The target was a bacterial carbonic anhydrase.

Target sequence: MELSSQTEREPLLSPRSRYAGTPIEELLLFHNEGKDASGICERPQLIVSLCMDQRISLHLPEGFAYTLRTPGSRIQGLEFAVSYAIAMGEVRTLAIIGHTDCAMTKVKEVKRCFVRRLDTWHTGWSAKDALRHFNRWAPTFYIENIEQHVRIQADWISGIFPDLLVAPMIYQVEDHHLYLLEENGSSL

Starting binder sequence: NPFDYFDEAMVRFHRFLEYKLAYLLKHGGITYFEAEDIYDDAIDAMVSYLDNDEDFDELLEDILDDD

Predicted complex (target, then binder):
Amino acid sequence: MELSSQTEREPLLSPRSRYAGTPIEELLLFHNEGKDASGICERPQLIVSLCMDQRISLHLPEGFAYTLRTPGSRIQGLEFAVSYAIAMGEVRTLAIIGHTDCAMTKVKEVKRCFVRRLDTWHTGWSAKDALRHFNRWAPTFYIENIEQHVRIQADWISGIFPDLLVAPMIYQVEDHHLYLLEENGSSL
Amino acid sequence: NPFDYFDEAMVRFHRFLEYKLAYLLKHGGITYFEAEDIYDDAIDAMVSYLDNDEDFDELLEDILDDD
């Protein structure tokens, strides 16, 4: 027996949204709307791609998602993880979640500090090796515009897995909420 | 600083390459395997070209200068 005085939530998404009735809508209900996440999912319902930034934490039931974390939520290079989740986890949905105030938007500004500290920490690396490493990888992970980055990552992975439902999203660190990006790419 | 240009050129190259490959993938212009090969080859060539830059040692010395 359950009390029926619980709120009846209005749909977060238009019935015409491609994400209505999908795990993307459930993700928004759990995280943005505080749907009770105390349960355990026996199998994942989607893949979530997040930045490695520790401020980015989703309010989800245990087992609800495969979780991937990279600098800036970069999905390019993780194609095997995505294919494995599709094949073995039978998921058909991926959320790509960038965030505001991402450190990868400022990675070009930290070259000196990065090289000096990596050398100082006795990592087995010389400063020469640290600089070579930074020059090789920082441009890969640099993000000029977080919304454009997430859209490009979504296009990349959608082109590889055409039947995968991919949702480009932004986590706003200021209010802790997730926001869907529109896929009308007229700004290209 | 000569490496400001270097960083900017690498960044613009990466973004252009990724934008174009994502577009071709999405519209069926190339396969995943073709995109991966093109991306890796282009990045390796760009990195190899920049690793031969005569100003690398000067930048390293500047970074290590604790003034």

Every structure and binding outcome described here was predicted by computation rather than measured.

Round 1 tested E8D in helix 1 of the binder, where E8 formed a salt bridge with target K108. With E8D included, the binder was predicted to track the starting design closely. The shorter aspartate kept the bridge, suggesting that either acid could reach the lysine. The mutation was not retained.

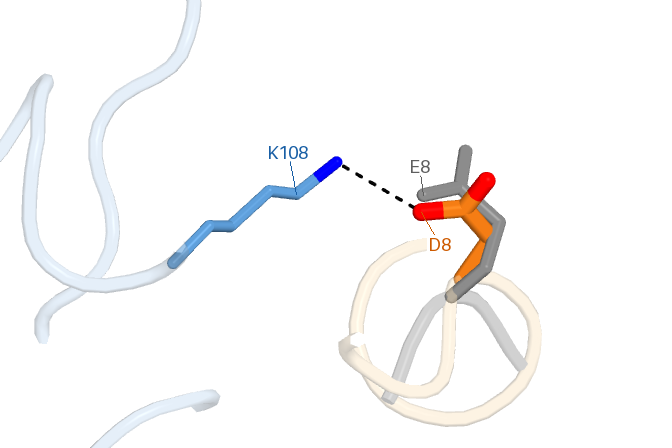
Close-up of E8D with target K108; in the close-ups, the old side chain is gray, the new one orange and target residues blue. These views use one predicted model apiece and draw its polar contacts as dashes; the text counts only contacts that most of the models share.

Round 2 combined F3D/L64K. F3, in helix 1, grazed target K111, while L64, in helix 3, lay against target A127 and hydrogen-bonded through its backbone to R116. The pair seemed to diminish predicted affinity and was discarded. D3 only brushed target R112, K64 only brushed A127, and binder R15 lost its hydrogen bonds to the backbone of target P139 and T140. Lysine may have been poorly suited to the neighbourhood of R116, but the two effects were not separated.

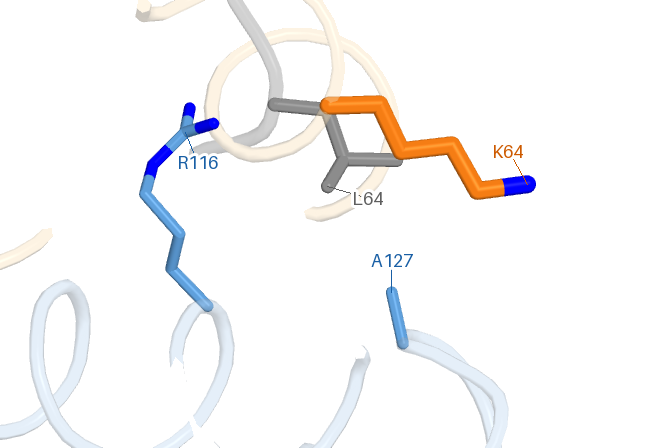
L64K with target R116 and A127.

Round 3 tested L25M/I43L. L25, in helix 1, rested on target W156, G159 and I160, and I43, in helix 2, lightly touched target R136. As for this pair, the binder ended up with far worse predicted binding, and the starting design was kept. The complex could not be modelled reliably, so no contacts were available to explain the loss.

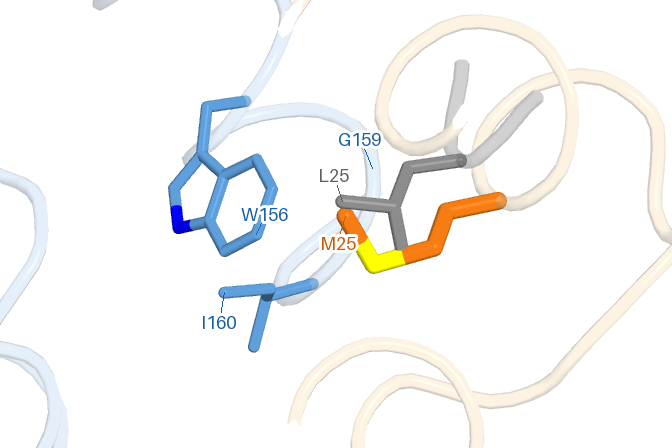
L25M with target W156, G159 and I160.

Round 4 combined E18M/L64K, replacing a helix 1 glutamate that paired with target R74 and the leucine beside target A127. Following these mutations, the binder was predicted to bind less tightly, and neither was kept. M18 exchanged the salt bridge for contact with target Q76, I152 and W156, while K64 made no lasting contact. Its presence in both this variant and that of round 2 made L64K a plausible, though unproven, cause.

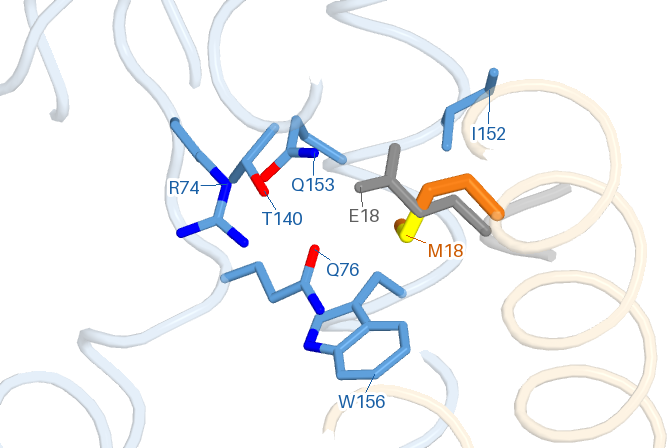
E18M with target R74, Q76, T140, I152, Q153 and W156.

Round 5 tested I43L alone, at the helix 2 position that grazed target R136. With I43L included, the binder was predicted to underperform the best design so far, and the mutation was dropped. L43 made fuller contact with R136, and binder L50 reached target N135, so the contacts did not explain the decline. I43L may thus have contributed to the larger loss in round 3.

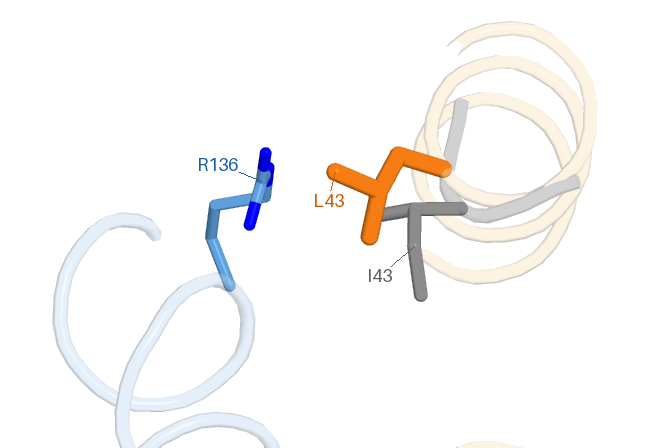
I43L with target R136.

Round 6 combined L25Y/L59I. L25 covered target W156, G159 and I160, and L59, in helix 3, leaned on target L131. The pair seemed to diminish predicted affinity sharply and was set aside. No dependable binding arrangement emerged. A rigid ring might have fitted poorly over G159, or β-branched isoleucine might have disturbed helix 3.

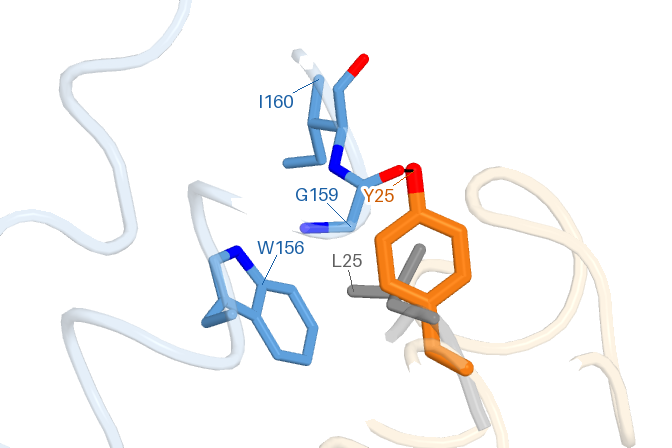
L25Y with target W156, G159 and I160.

Round 7 tested A22T/L59Y. A22, in helix 1, sat against target D155 and W156, and L59 against target L131. As for A22T/L59Y, the binder ended up with better predicted binding, and this became the best design so far. T22 kept the alanine's contacts and added target I152 and L188. Y59 still met L131 but also lay along target K111 and hydrogen-bonded to it, as suits an aromatic ring with a polar tip. Binder D51 and D57 also engaged target R132 and K128, respectively. Both larger side chains plausibly filled available space, although neither could be credited alone.

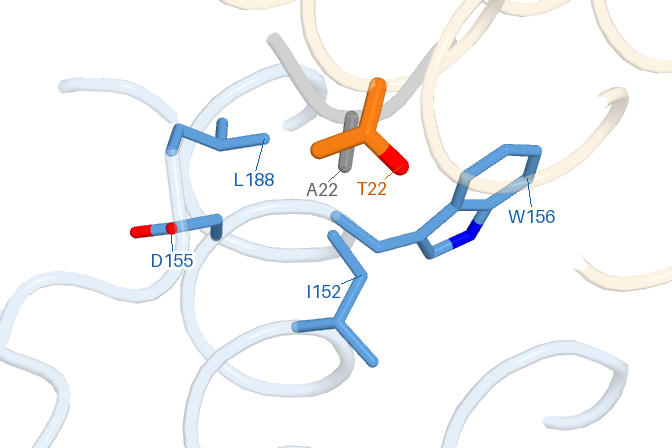
A22T with target I152, D155, W156 and L188.

Round 8 introduced D51T in the loop between helices 2 and 3, where D51 touched target R132. Following D51T, the binder was predicted to bind less tightly, so the round 7 design stood. T51 had no persistent target contact, and binder V47 lost contact with target R136. Removing an acid from beside this basic surface may have been unfavorable.

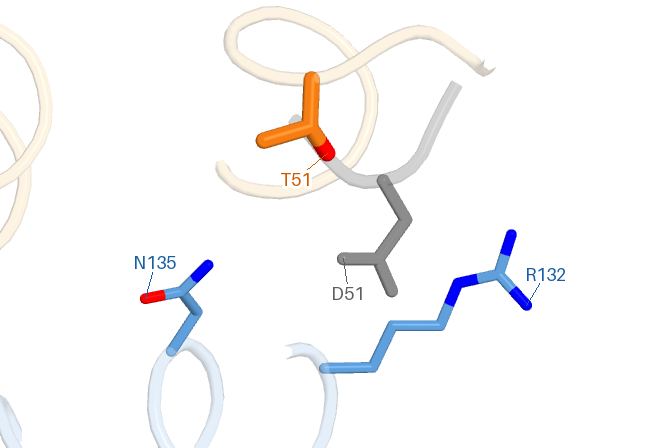
D51T with target R132 and N135.

Round 9 combined E18M/L25M/D51T. E18 paired with target R74, L25 rested on target W156, G159 and I160, and D51 touched target R132. With all three included, the binder was predicted to outbind the best design so far, and they were carried forward with A22T/L59Y. M18 lay against target Q76, I152 and W156, M25 kept the leucine's partners, and T51 remained disengaged. Binder R15 gained a salt bridge with target E144 and no longer sat near the like charge of R74. Since D51T alone had been unfavorable, the gain probably involved one or both methionines, whose flexible, nonpolar chains suit the surface around W156. Each mutation had appeared in a poorer variant, which suggested that context mattered.

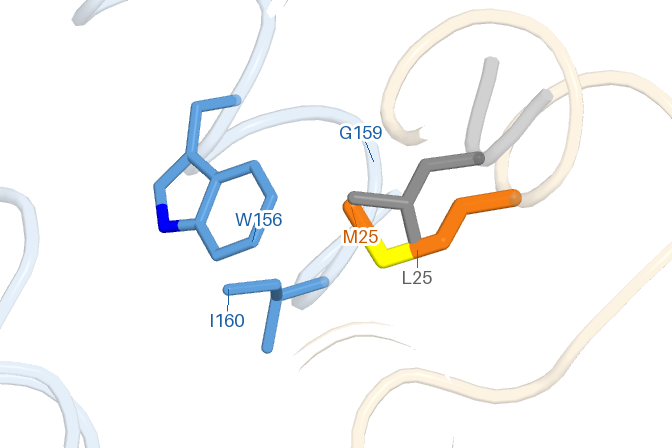
L25M with target W156, G159 and I160.

Round 10 tested D65S at the end of helix 3, where D65 by then only skimmed target R116. D65S seemed to leave predicted affinity intact and was not adopted. S65 hydrogen-bonded to R116 through its backbone, which requires no particular side chain, so the acid appeared dispensable.

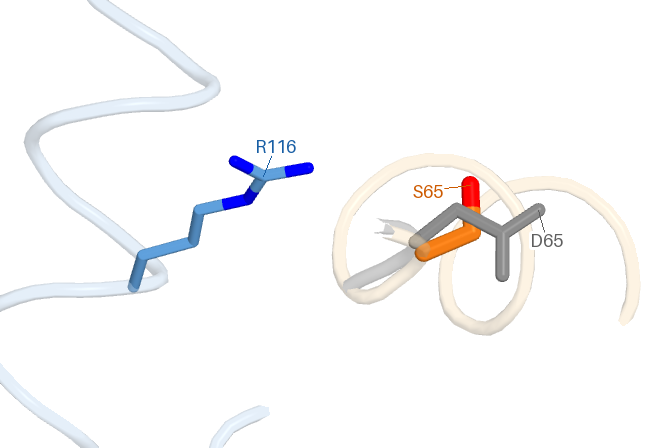
D65S with target R116.

Round 11 combined F6G/F56W/L64E. F6, in helix 1, touched target N135, and F56, in helix 3, nestled among target K128, L131 and R132. L64 met target A127 and hydrogen-bonded through its backbone to R116. As for this combination, the binder ended up with much worse predicted binding, and it was discarded. Its placement on the target was uncertain. Glycine could have destabilized helix 1, tryptophan could have crowded its site, and glutamate removed a nonpolar side chain, but these possibilities were not distinguished.

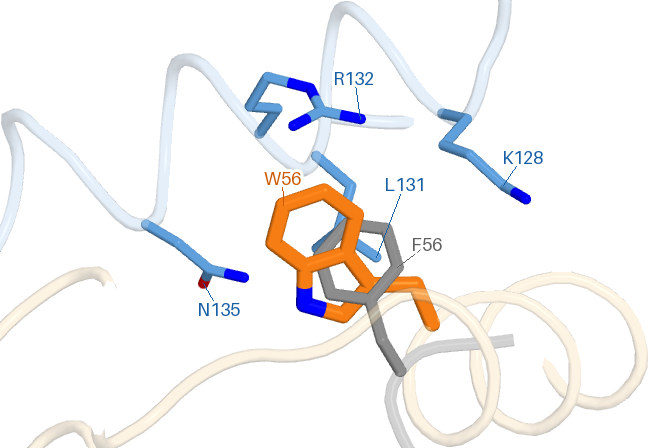
F56W with target K128, L131, R132 and N135.

Round 12 tested K26F/D65N. K26, in helix 1, formed a salt bridge with target D155 and touched S158 and G159, while D65 skimmed target R116. Following K26F/D65N, the binder was predicted to bind far less tightly, and the round 9 design was kept. F26 touched the same residues plus target L188 but could not form the bridge, and N65 remained marginal. Because position 65 had tolerated serine, losing the charge pair with D155 was the likelier cause.

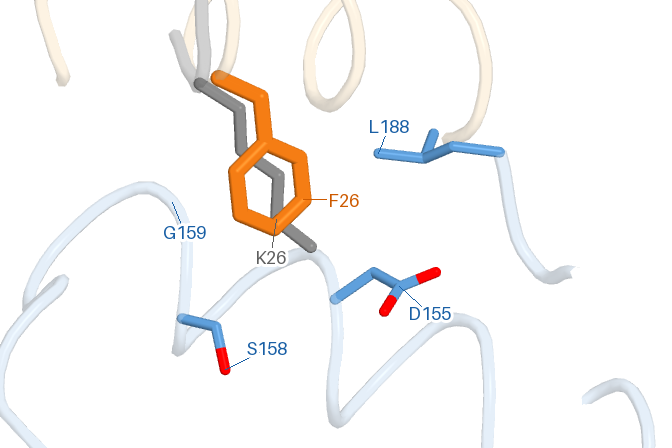
K26F with target D155, S158, G159 and L188.

Round 13 combined T22S/Y39E. T22 contacted target D155 and W156, and Y39, in helix 2, lay against target Q76. With this pair included, the binder was predicted to fall far short of the best design so far, and neither mutation was retained. The model gave no trustworthy complex. Both mutations removed nonpolar surface, a methyl group and an aromatic ring, which may have weakened packing.

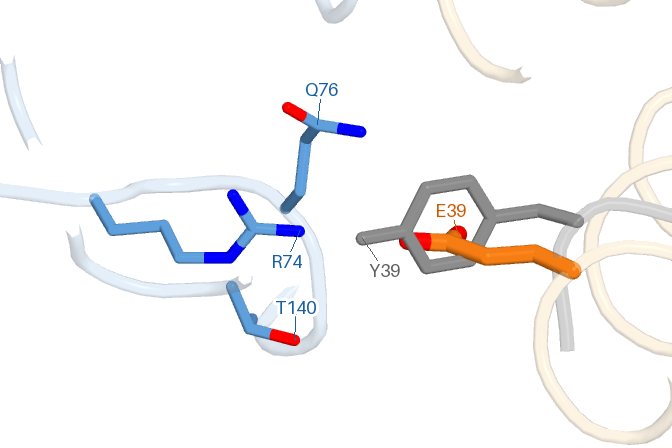
Y39E with target R74, Q76 and T140.

Round 14 introduced I63E in helix 3. I63 sat among target K111, R112, V115 and L131, with backbone hydrogen bonds to R112 and R116. I63E seemed to diminish predicted affinity greatly and was dropped. The binder could no longer be placed with certainty. Despite the nearby positive charges, this site probably needed a hydrophobic group against V115 and the aliphatic parts of the basic side chains.

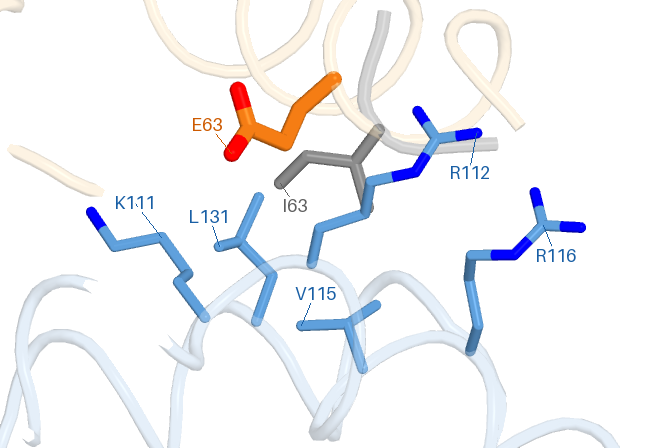
I63E, laid onto the earlier design's pose, with target K111, R112, V115, R116 and L131.

Round 15 tested F56L, at the helix 3 position among target K128, L131 and R132. As for F56L, the binder ended up with better predicted binding and became the best design so far. L56 kept the same partners, binder D53 gained salt bridges with K128 and R132, and binder F3 reached target N135. Binder I63 and L64 lost some contacts, including backbone hydrogen bonds. The smaller side chain may have let helix 3 settle with its acidic start nearer the target.

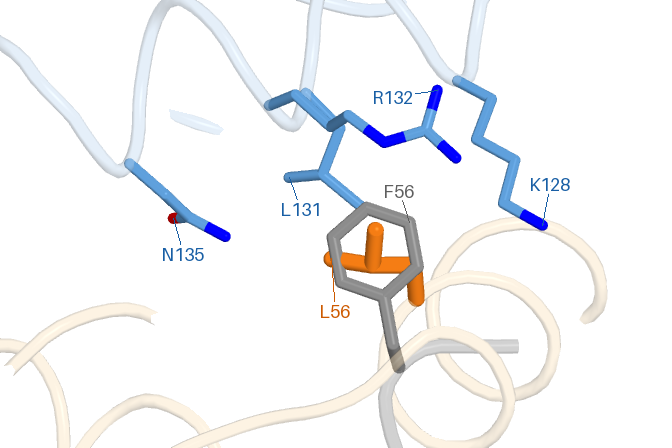
F56L with target K128, L131, R132 and N135.

Round 16 introduced D7V in helix 1, where D7 formed a salt bridge with target K111. Following D7V, the binder was predicted to bind less tightly, and the mutation was not kept. V7 touched target K108 instead, a nonpolar contact that apparently did not make up for the lost charge pair.

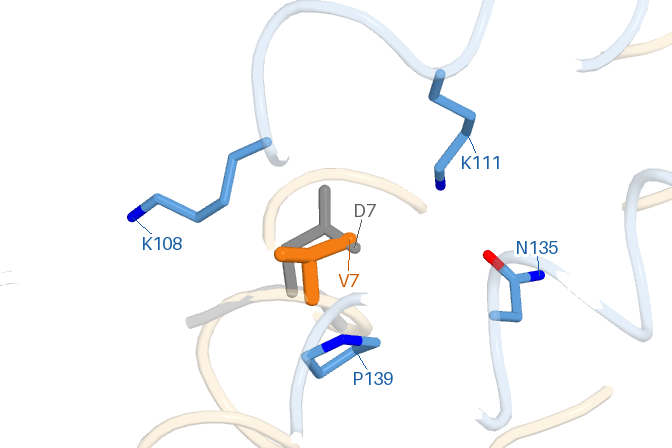
D7V with target K108, K111, N135 and P139.

Round 17 combined F3D/Y32F/I43L. F3 touched target N135, Y32 in helix 2 lay against target E79 and I160, and I43 rested on target R136. With these mutations included, the binder was predicted to underperform the best design so far by a wide margin, and they were discarded. D3 formed a salt bridge with target K111, and F32 and L43 kept their predecessors' partners, but binder H14 lost its hydrogen bond to the backbone of target T140. These small changes did not readily explain so large a loss, although I43L had been unfavorable alone.

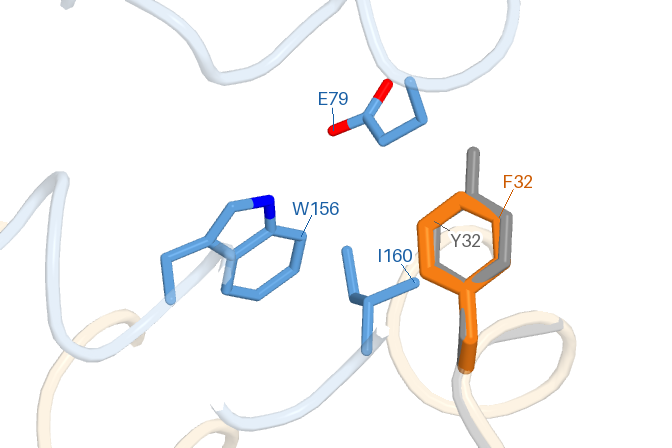
Y32F with target E79, W156 and I160.

The best design overall came from round 15 and carried E18M/A22T/L25M/D51T/F56L/L59Y. Its interface was modelled with confidence, and its predicted binding was far better than that of the starting design.

Final binder sequence: NPFDYFDEAMVRFHRFLMYKLTYLMKHGGITYFEAEDIYDDAIDAMVSYLTNDEDLDEYLEDILDDD

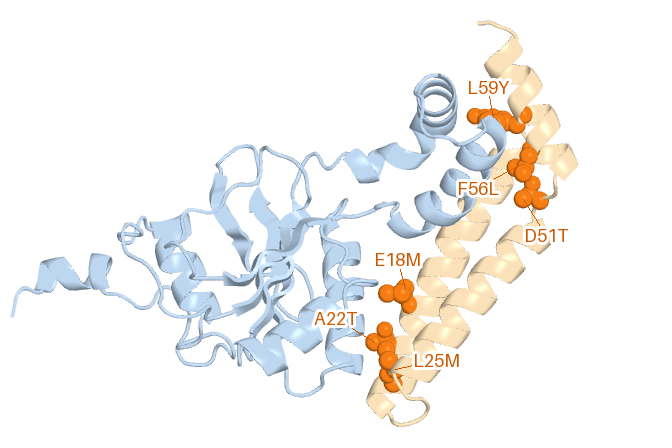
The final complex, with the target in pale blue, the binder in pale orange and side chains that differ from the start as orange spheres.

The predictions favored a binder that covered two largely nonpolar patches. At target I152, W156 and I160, they favored methionines at binder positions 18 and 25 and threonine at 22, although these were gained only in combinations. Around target V115, A127 and L131, they favored leucine over phenylalanine at 56 and isoleucine over glutamate at 63, accompanied by Y59 and L60. Between the patches, binder M10, V11 and H14 covered target P139, T140 and Y142, while Y32 and Y39 lay against E79 and Q76.

Complementary charges surrounded these contacts. The predictions favored an acid at binder position 7 for target K111, accepted either acid at 8 for K108, and probably favored lysine at 26 for D155. In the best model, binder R15 also paired with target E144, D40 and D44 with R136, D53 with K128 and R132, and D57 with K128.

The clearest changes to avoid were D7V, I43L and I63E, each predicted to weaken binding alone. D51T did so too, and was probably tolerated rather than helpful in the best design. Aspartate at binder position 3, charged residues at 64 and larger rings at 25 or 56 appeared only in unfavorable combinations, so the predictions weighed against them less firmly.